# A minibinder interface with a Streptomyces anti-sigma factor antagonist

The target is an anti-sigma factor antagonist from an unclassified Streptomyces, possibly a single domain of the protein: MANGWTVVEANEEIDIVSAPLVHAAVIRRLAEDHRHFVLDLCSTHFLDSMGLGMIVAVTKRIKTRQGSLRIACSDERLLRVFFLGGLRHIYSFHDSVEQAIAQPPSEEGLAGWPGRRN

The starting design is a helical minibinder of 65 residues: SPYADFLQREIDKILVAQGEPPSEEIREIIEEILEVGAAPDAESEAAQERIQELFTELHLALINR

In silico complex, binder last:
């Protein structure tokens, strides 16, 4: 863990084949009482709607534990996938893992965040 | 329409990742996405912004369910 965050490094491509691997990694950490996550997409170059759906499913699981999820991604093409897919205002996006973990997670986590932005 | 068919396929991928059937609220949001996507002006800037807003509502409904 780094500054209260659990960093999960994603694959270079997140699609029907690899999205379950990222999901399982997060679920395993939740079972180990980790609650605050950074999804590290800094090496990721491809993301489709299956990957977006996986991130949303993971977000629900983290929110149930009153945890947090931040996205580390600097690739403008990948960020555009999030934005066009309707996820722009649901997550905080950070240029690097270092930036994403710079401030420790809040106690409220996602339990208040997605609902407050509606 | 080809565009509405594309939107349906993208929605199906999102739903498969959830592992649960859609609720009535989720179905209503999906129907509106497909309706806007099937309209003659679906490719307009206004329609595309509306579709993005509806996808945001869809994701929030899935997260907050």
């Amino acid at each position: 863990m780094a500054n209260g965050w659990t960093v999960v490094e994603a694959n270079e491509e997140i699609d029907i084949v690899s999205a379950p691997l990222v999901h399982a990694a997060v679920i395993r950490r939740l079972a180990e009482d980790h609650r605050h996550f950074v999804l590290d997409l800094c090496s990721t170059h491809f993301l489709d709607s299956m990957g977006l759906g996986m991130i949303v499913a993971v977000t629900k699981r983290i929110k149930t534990r009153q945890g947090s999820l931040r996205i580390a991604c600097s690739d403008e093409r990948l960020l555009r996938v999030f934005f066009l897919g309707g996820l722009r205002h649901i997550y905080s996006f950070h240029d690097s893992v270092e930036q994403a973990i710079a401030q420790p997670p809040s106690e409220e986590g996602l339990a208040g965040w997605p609902g407050r932005r509606n | 329409s080809p565009y509405a068919d594309f939107l349906q396929r993208e929605i199906d991928k999102i739903l498969v990742a959830q592992g649960e059937p859609p609720s009535e609220e989720i179905r209503e949001i999906i129907e509106e996405i497909l309706e806007v996507g099937a309209a003659p002006d679906a490719e307009s800037e206004a329609a595309q912004e509306r579709i993005q807003e509806l996808f945001t509502e869809l994701h929030l409904a899935l997260i907050n369910r």

The site is a largely nonpolar surface formed by target helices and adjoining loops. Helix 1 of the binder and the loop after it lie against target S49, M50 and G53, while helix 3 crosses target V56, L87 and I90. All structures and binding effects here are computed, not measured, and may be mistaken. Each candidate carries replacements in the binder and is compared with the parent, the best design up to that point.

## The contacts at target S49 and I90

The first candidate is E10R, in helix 1, where the glutamate rests against target S49 and hydrogen-bonds to it. The predicted effect is strongly negative, and no reliable binding pose emerges. A carboxylate readily accepts a hydrogen bond from serine, and the longer, positively charged arginine probably cannot reproduce that arrangement.

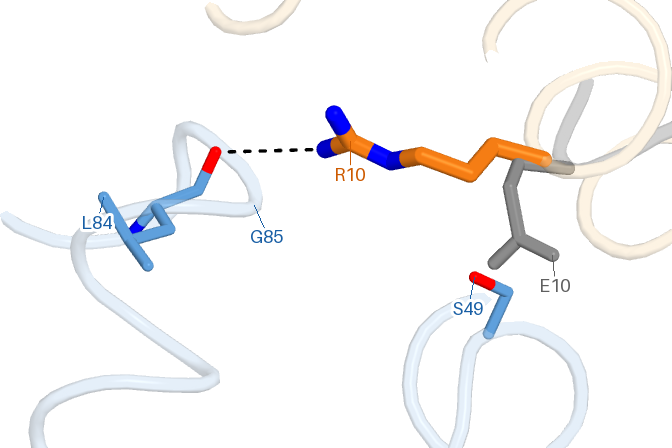
E10R near target S49, L84 and G85, with the old side chain in gray, the new one in orange and target residues in blue. Throughout, dashed lines are the polar contacts of just the one model drawn; the description keeps to bonds found in a majority of the models.

L60E, in helix 3, replaces a leucine that lies against target I90 and P114. It underperforms badly in silico, and its placement on the target is uncertain. This particular parent may depend on the leucine's nonpolar contact, for which a charged group is a poor substitute.

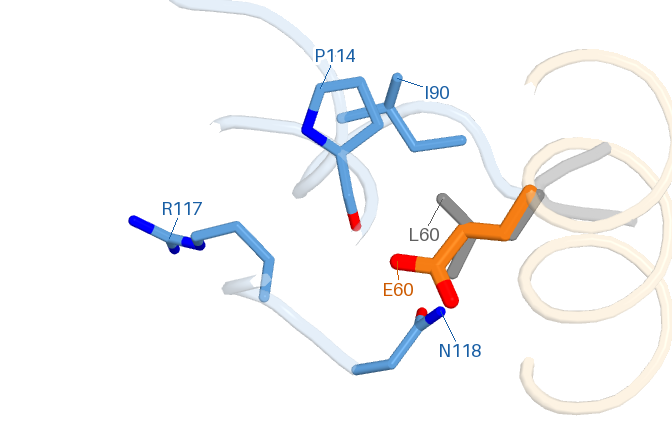
L60E laid onto the parent's pose, with target I90, P114, R117 and N118.

Back in helix 1, K13L removes a lysine that touches target S49 and M50. The replacement is predicted to diminish binding sharply, leaving no dependable model of the complex. Lysine can lay its hydrocarbon stem against a surface while its charged tip stays in water, and the shorter, branched leucine may lack the necessary reach.

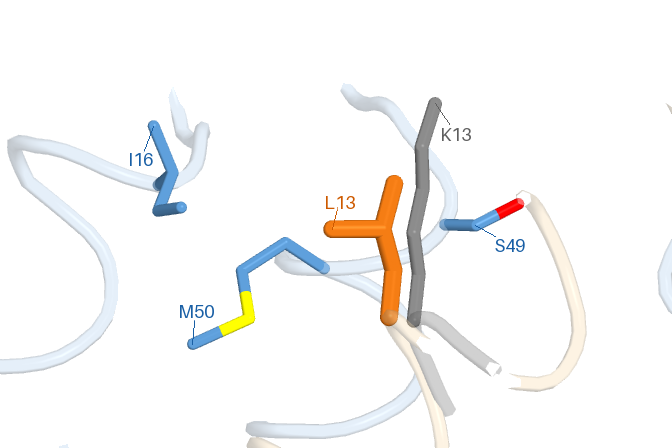
K13L beside target I16, S49 and M50.

L60Y puts an aromatic ring in place of the leucine that meets target I90 and P114. The modelled interaction gets much weaker, again without a well-defined pose. The rigid ring may be too bulky here, although no trustworthy contacts are available to confirm this.

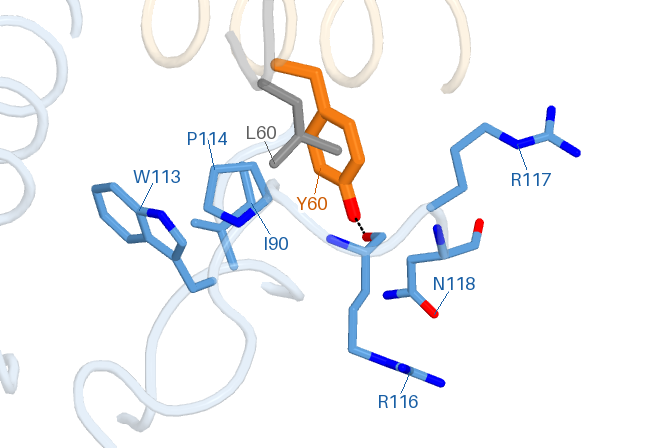
L60Y among target I90, W113, P114, R116, R117 and N118.

## Helix 3 at target V56, and the flanking positions

H59Y alters a helix 3 histidine that sits against target V56 and L87 and hydrogen-bonds to the backbone of target G85. It is predicted to be neutral, so the parent stays. The binder nevertheless adopts a different pose, in which the tyrosine meets target I16, A19, H23, M50, G53, M54 and A57 and hydrogen-bonds to H23. The similar outcome therefore says little about how tyrosine fits the histidine's original place.

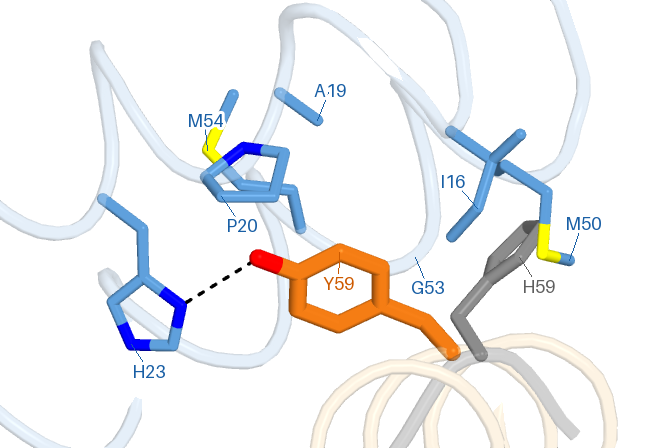
H59Y with the old binder laid onto the new pose, showing target I16, A19, P20, H23, M50, G53 and M54.

The next candidate is E10Q/E20N/I63L. In the parent, E10 bonds to target S49, loop residue E20 grazes target K60, and I63 in helix 3 nestles among target V56, T59, K63, I90 and P114. The combination is predicted to be highly deleterious and cannot be placed with confidence. It removes two negative charges and reshapes a well-surrounded side chain, so the cause cannot be assigned to one replacement.

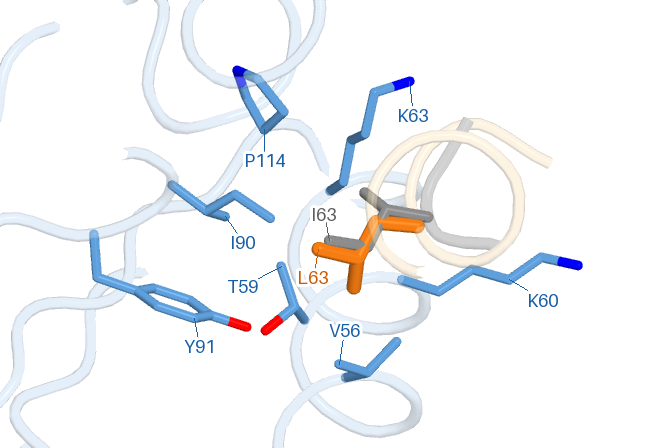
I63L laid onto the parent's pose, with target V56, T59, K60, K63, I90, Y91 and P114.

H59F exchanges the histidine at target V56, L87 and G85 for phenylalanine. This candidate outperforms the parent in silico and takes its place. The ring keeps the contacts with V56 and L87 but gives up the hydrogen bond, which suggests that these aliphatic residues favor a nonpolar partner. Elsewhere, binder I14 reaches target S49 and binder Q52 bonds to the backbone of target F83, while binder L60 loses touch with target P114.

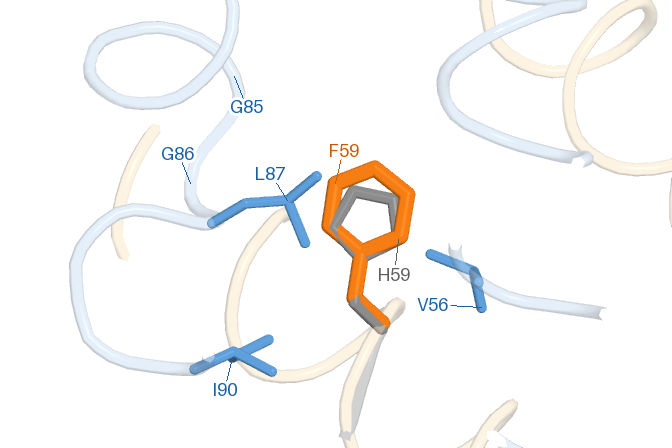
H59F with target V56, G85, G86, L87 and I90.

F6Y adds a hydroxyl to a helix 1 residue that has no consistent contact with the target. The modelled interaction is essentially unchanged, and the replacement is not kept. The tyrosine also stays clear of the target. Binder L60 regains target P114 and binder N64 bonds to target K63, but these distant shifts bring no evident advantage.

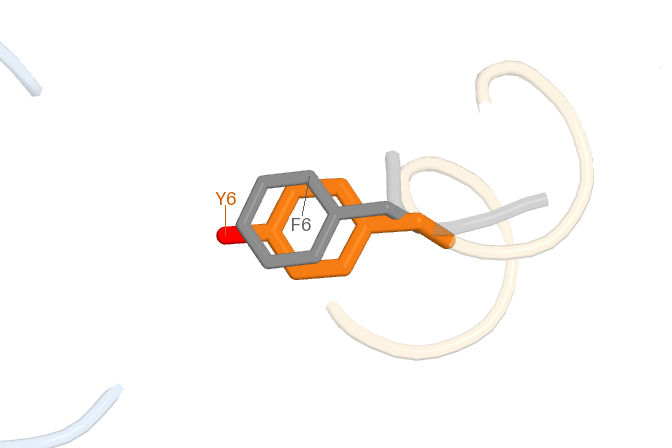
F6Y, with no target residue close enough to be drawn.

In L62Y, the residue replaced is a helix 3 leucine resting on target V56. The predicted effect is negative by a wide margin. Despite its greater size, tyrosine only brushes target V56 and K60. A flat, rigid ring seems less able than an aliphatic chain to settle against this valine.

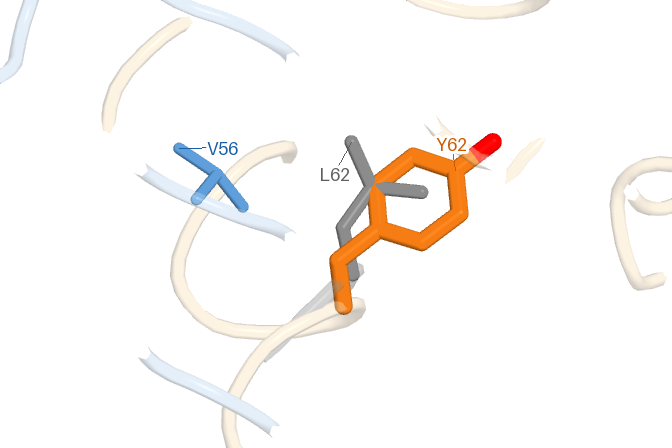
L62Y beside target V56.

Q52A/N64H/R65M changes helix 3 and the binder's C terminus. Q52 bonds to the backbone of target F83, N64 lightly touches target K63, G115 and R116, and R65 lies close to the like charge of target K60. Together the replacements are predicted to diminish binding greatly, and no credible pose remains. Loss of the Q52 bond may contribute, but the individual effects are unresolved.

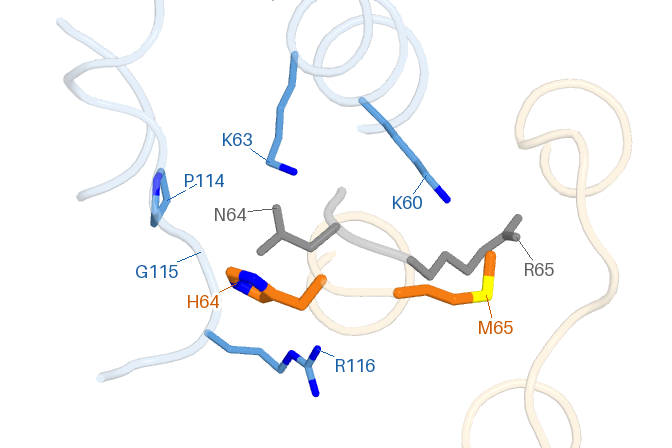
N64H and R65M near target K60, K63, P114, G115 and R116.

K13R/E20Q/I63L spans helix 1, the loop and helix 3. In the current parent, K13 touches target S49, E20 forms a salt bridge with target K60, and I63 fits against target V56, T59, I90 and W113. The candidate underperforms severely in silico and has no reliable pose. Each replacement looks conservative, yet glutamine cannot form the salt bridge and leucine branches differently from isoleucine. As in the earlier combination containing I63L, E20 loses its charge at the same time, so neither change can be blamed alone.

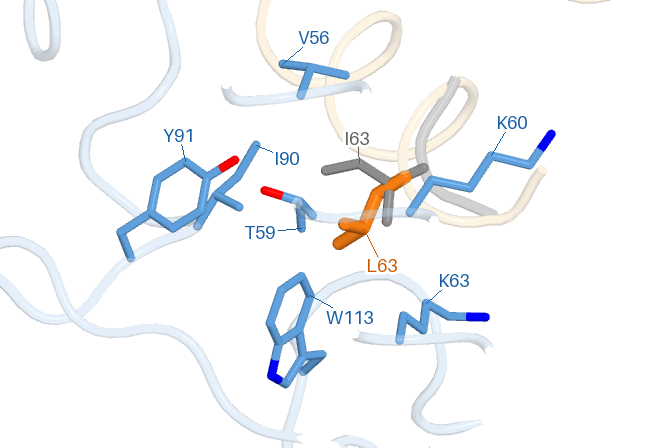
I63L laid onto the parent's pose, with target V56, T59, K60, K63, I90, Y91 and W113.

## The loop and the central face of helix 3

A17F/L60E/L62M replaces a loop alanine lying on target G53, the leucine now touching target I90 and G115, and the leucine on target V56. The modelled interaction gets stronger, and all three replacements pass into the new parent. F17 spreads across target A19, P20, H23, M50 and M54, a mostly nonpolar patch well suited to an aromatic ring. M62 retains V56, while E60 only skims target P114. Binder F59 also gains target G85, and binder Q18 loses its bond to the backbone of G53.

The new ring is a plausible source of the gain, though this comparison cannot separate the three changes. L60E, strongly deleterious in the starting model, is tolerated here, so its effect appears to depend on the rest of the interface.

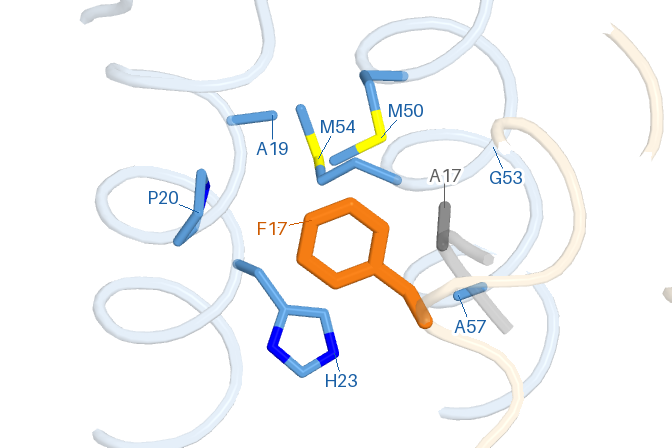
A17F with target A19, P20, H23, M50, G53, M54 and A57.

T56S removes a methyl group from the helix 3 threonine that lies against target G86. The predicted effect is negligible, and the parent is retained. Serine makes only glancing contact with target G85 and G86, so the threonine's closer fit apparently contributes little.

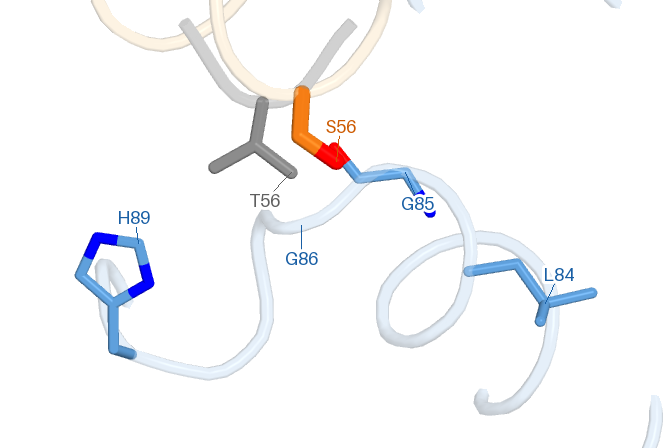
T56S near target L84, G85, G86 and H89.

F6Y/Q18N/I26E combines two positions without steady target contact, F6 in helix 1 and I26 in helix 2, with a loop glutamine that grazes target V56, A57 and K60. It is predicted to be strongly deleterious. Yet N18 meets A57 and hydrogen-bonds to K60, binder F17 adds target G53, and Y6 and E26 remain away from the target. These contacts do not explain the loss. A charge at position 26 might disturb the binder's own fold, but that replacement is not tested alone.

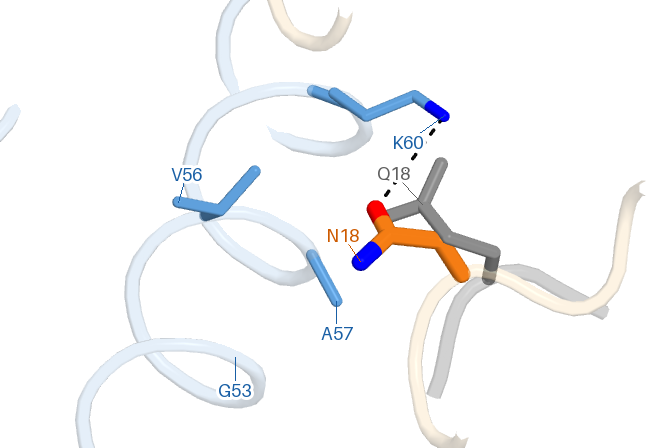
Q18N with target G53, V56, A57 and K60.

I63Y enlarges the isoleucine held among target V56, T59, I90 and W113. The modelled interaction becomes far weaker. The binder shifts to another pose, with the tyrosine against target I16 and P20, which suggests that the original recess cannot accommodate the ring.

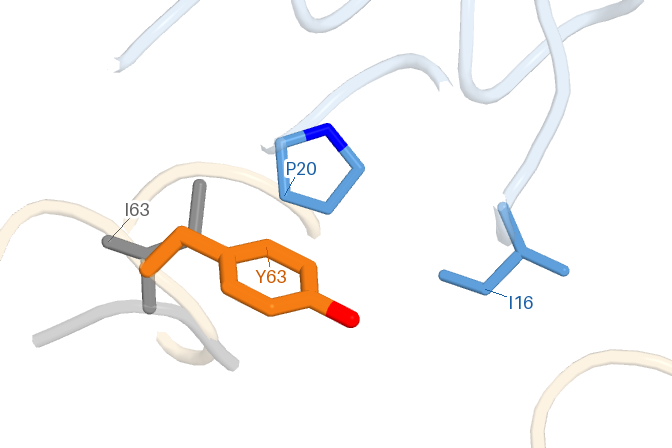
I63Y with the old binder laid onto the new pose, showing target I16 and P20.

With F59I, an aliphatic side chain replaces the ring that covers target V56, G85 and L87. The predicted effect is large and negative. Isoleucine keeps V56 and L87 but no longer reaches G85, and a new bond from binder Q18 to target K60 does not compensate. Hydrophobicity alone seems insufficient, and the flat shape shared by histidine and phenylalanine probably matters too.

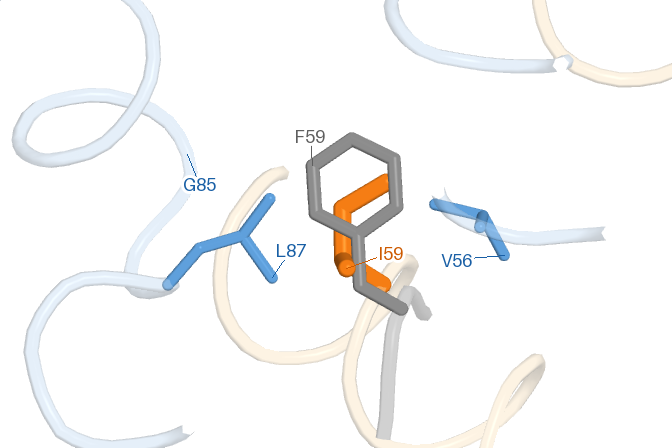
F59I beside target V56, G85 and L87.

## The loop and the C terminus

F17A restores the starting alanine in place of the ring on target A19, P20, H23, M50 and M54. The candidate underperforms in silico. Alanine touches only target G53, and binder Q18 recovers its bond to that residue's backbone. Because E60 and M62 remain, this comparison isolates a predicted benefit of F17, most likely from covering the nonpolar patch.

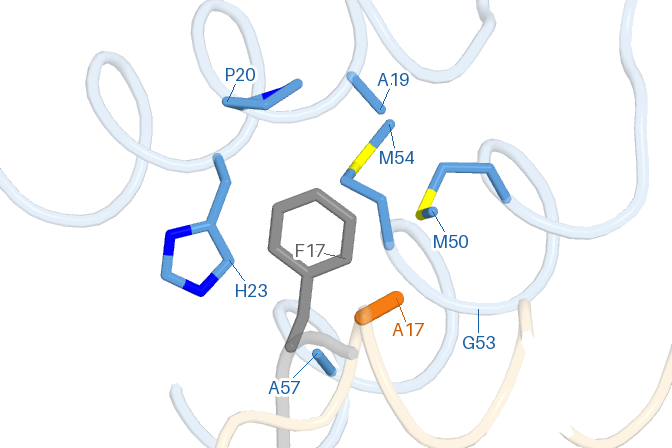
F17A with target A19, P20, H23, M50, G53, M54 and A57.

R65Q replaces the terminal arginine, which makes only slight contact with target K60. It is predicted to boost binding and becomes the parent. Glutamine touches K60 just as lightly, so relief of repulsion between positive charges is a likelier explanation than better packing. R65M also removed this charge, but its two accompanying replacements may have masked any benefit.

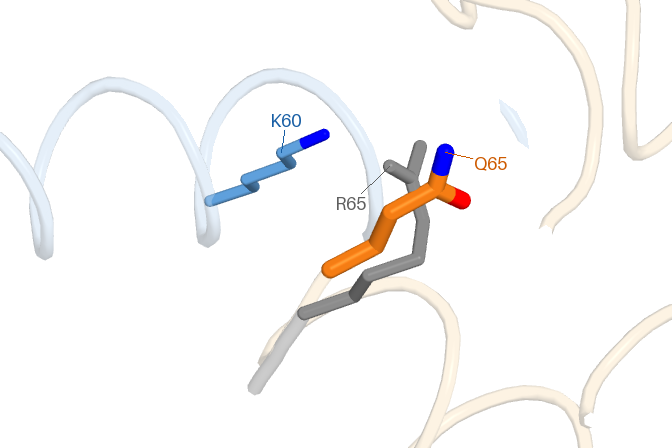
R65Q beside target K60.

F17Q introduces a polar amide where phenylalanine spans target A19, P20, H23, M50 and M54. The predicted effect is negative, and F17 stays. Glutamine meets target M50, G53 and M54 but misses A19, P20 and H23. Binder Q18 and T56 bond to the backbones of target G53 and G86, respectively, and binder E60 reaches target I90, while T56 and F59 lose their packing on G86 and G85. As with alanine, added hydrogen bonding does not appear to make up for the ring.

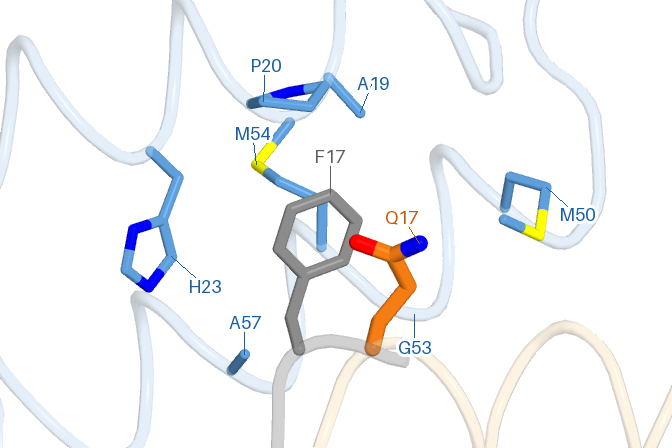
F17Q with target A19, P20, H23, M50, G53, M54 and A57.

## The interface as a whole

The best design carries A17F/H59F/L60E/L62M/R65Q. It far outperforms the starting design in silico, and its interface is modelled with confidence. Its sequence is: SPYADFLQREIDKILVFQGEPPSEEIREIIEEILEVGAAPDAESEAAQERIQELFTELFEAMINQ

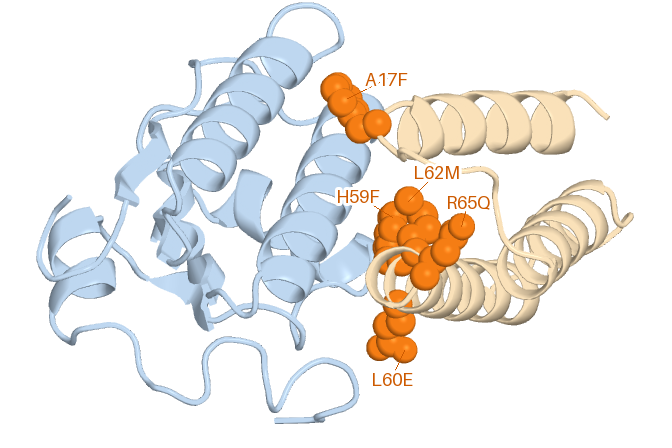
The final complex, with the target in pale blue, the binder in pale orange and side chains that differ from the start as orange spheres.

The predictions favor a binder with two phenylalanines on this target: F17 over target A19, P20, H23, M50 and M54, and F59 against target V56, G85 and L87. Beside the latter, they favor aliphatic side chains, with methionine or leucine at position 62 on target V56 and isoleucine at position 63 against target T59, I90 and W113.

Around this nonpolar core, the preferred model keeps binder E10 bonded to target S49, with binder K13, I14 and V16 covering target S49 and M50. Near the target's lysines, it places an uncharged Q65 and a salt-bridging E20 at K60, and a hydrogen-bonding N64 at K63, although E20 and N64 are never varied alone. Binder position 56 accepts threonine or serine, while tolerance of glutamate at position 60 depends on context.

The predictions argue against arginine at binder positions 10 and 65, leucine at 13, alanine or glutamine at 17, isoleucine at 59, and tyrosine at 60, 62 or 63. Overall, they favor nonpolar side chains matched in shape to each patch over an additional hydrogen bond at the expense of that fit.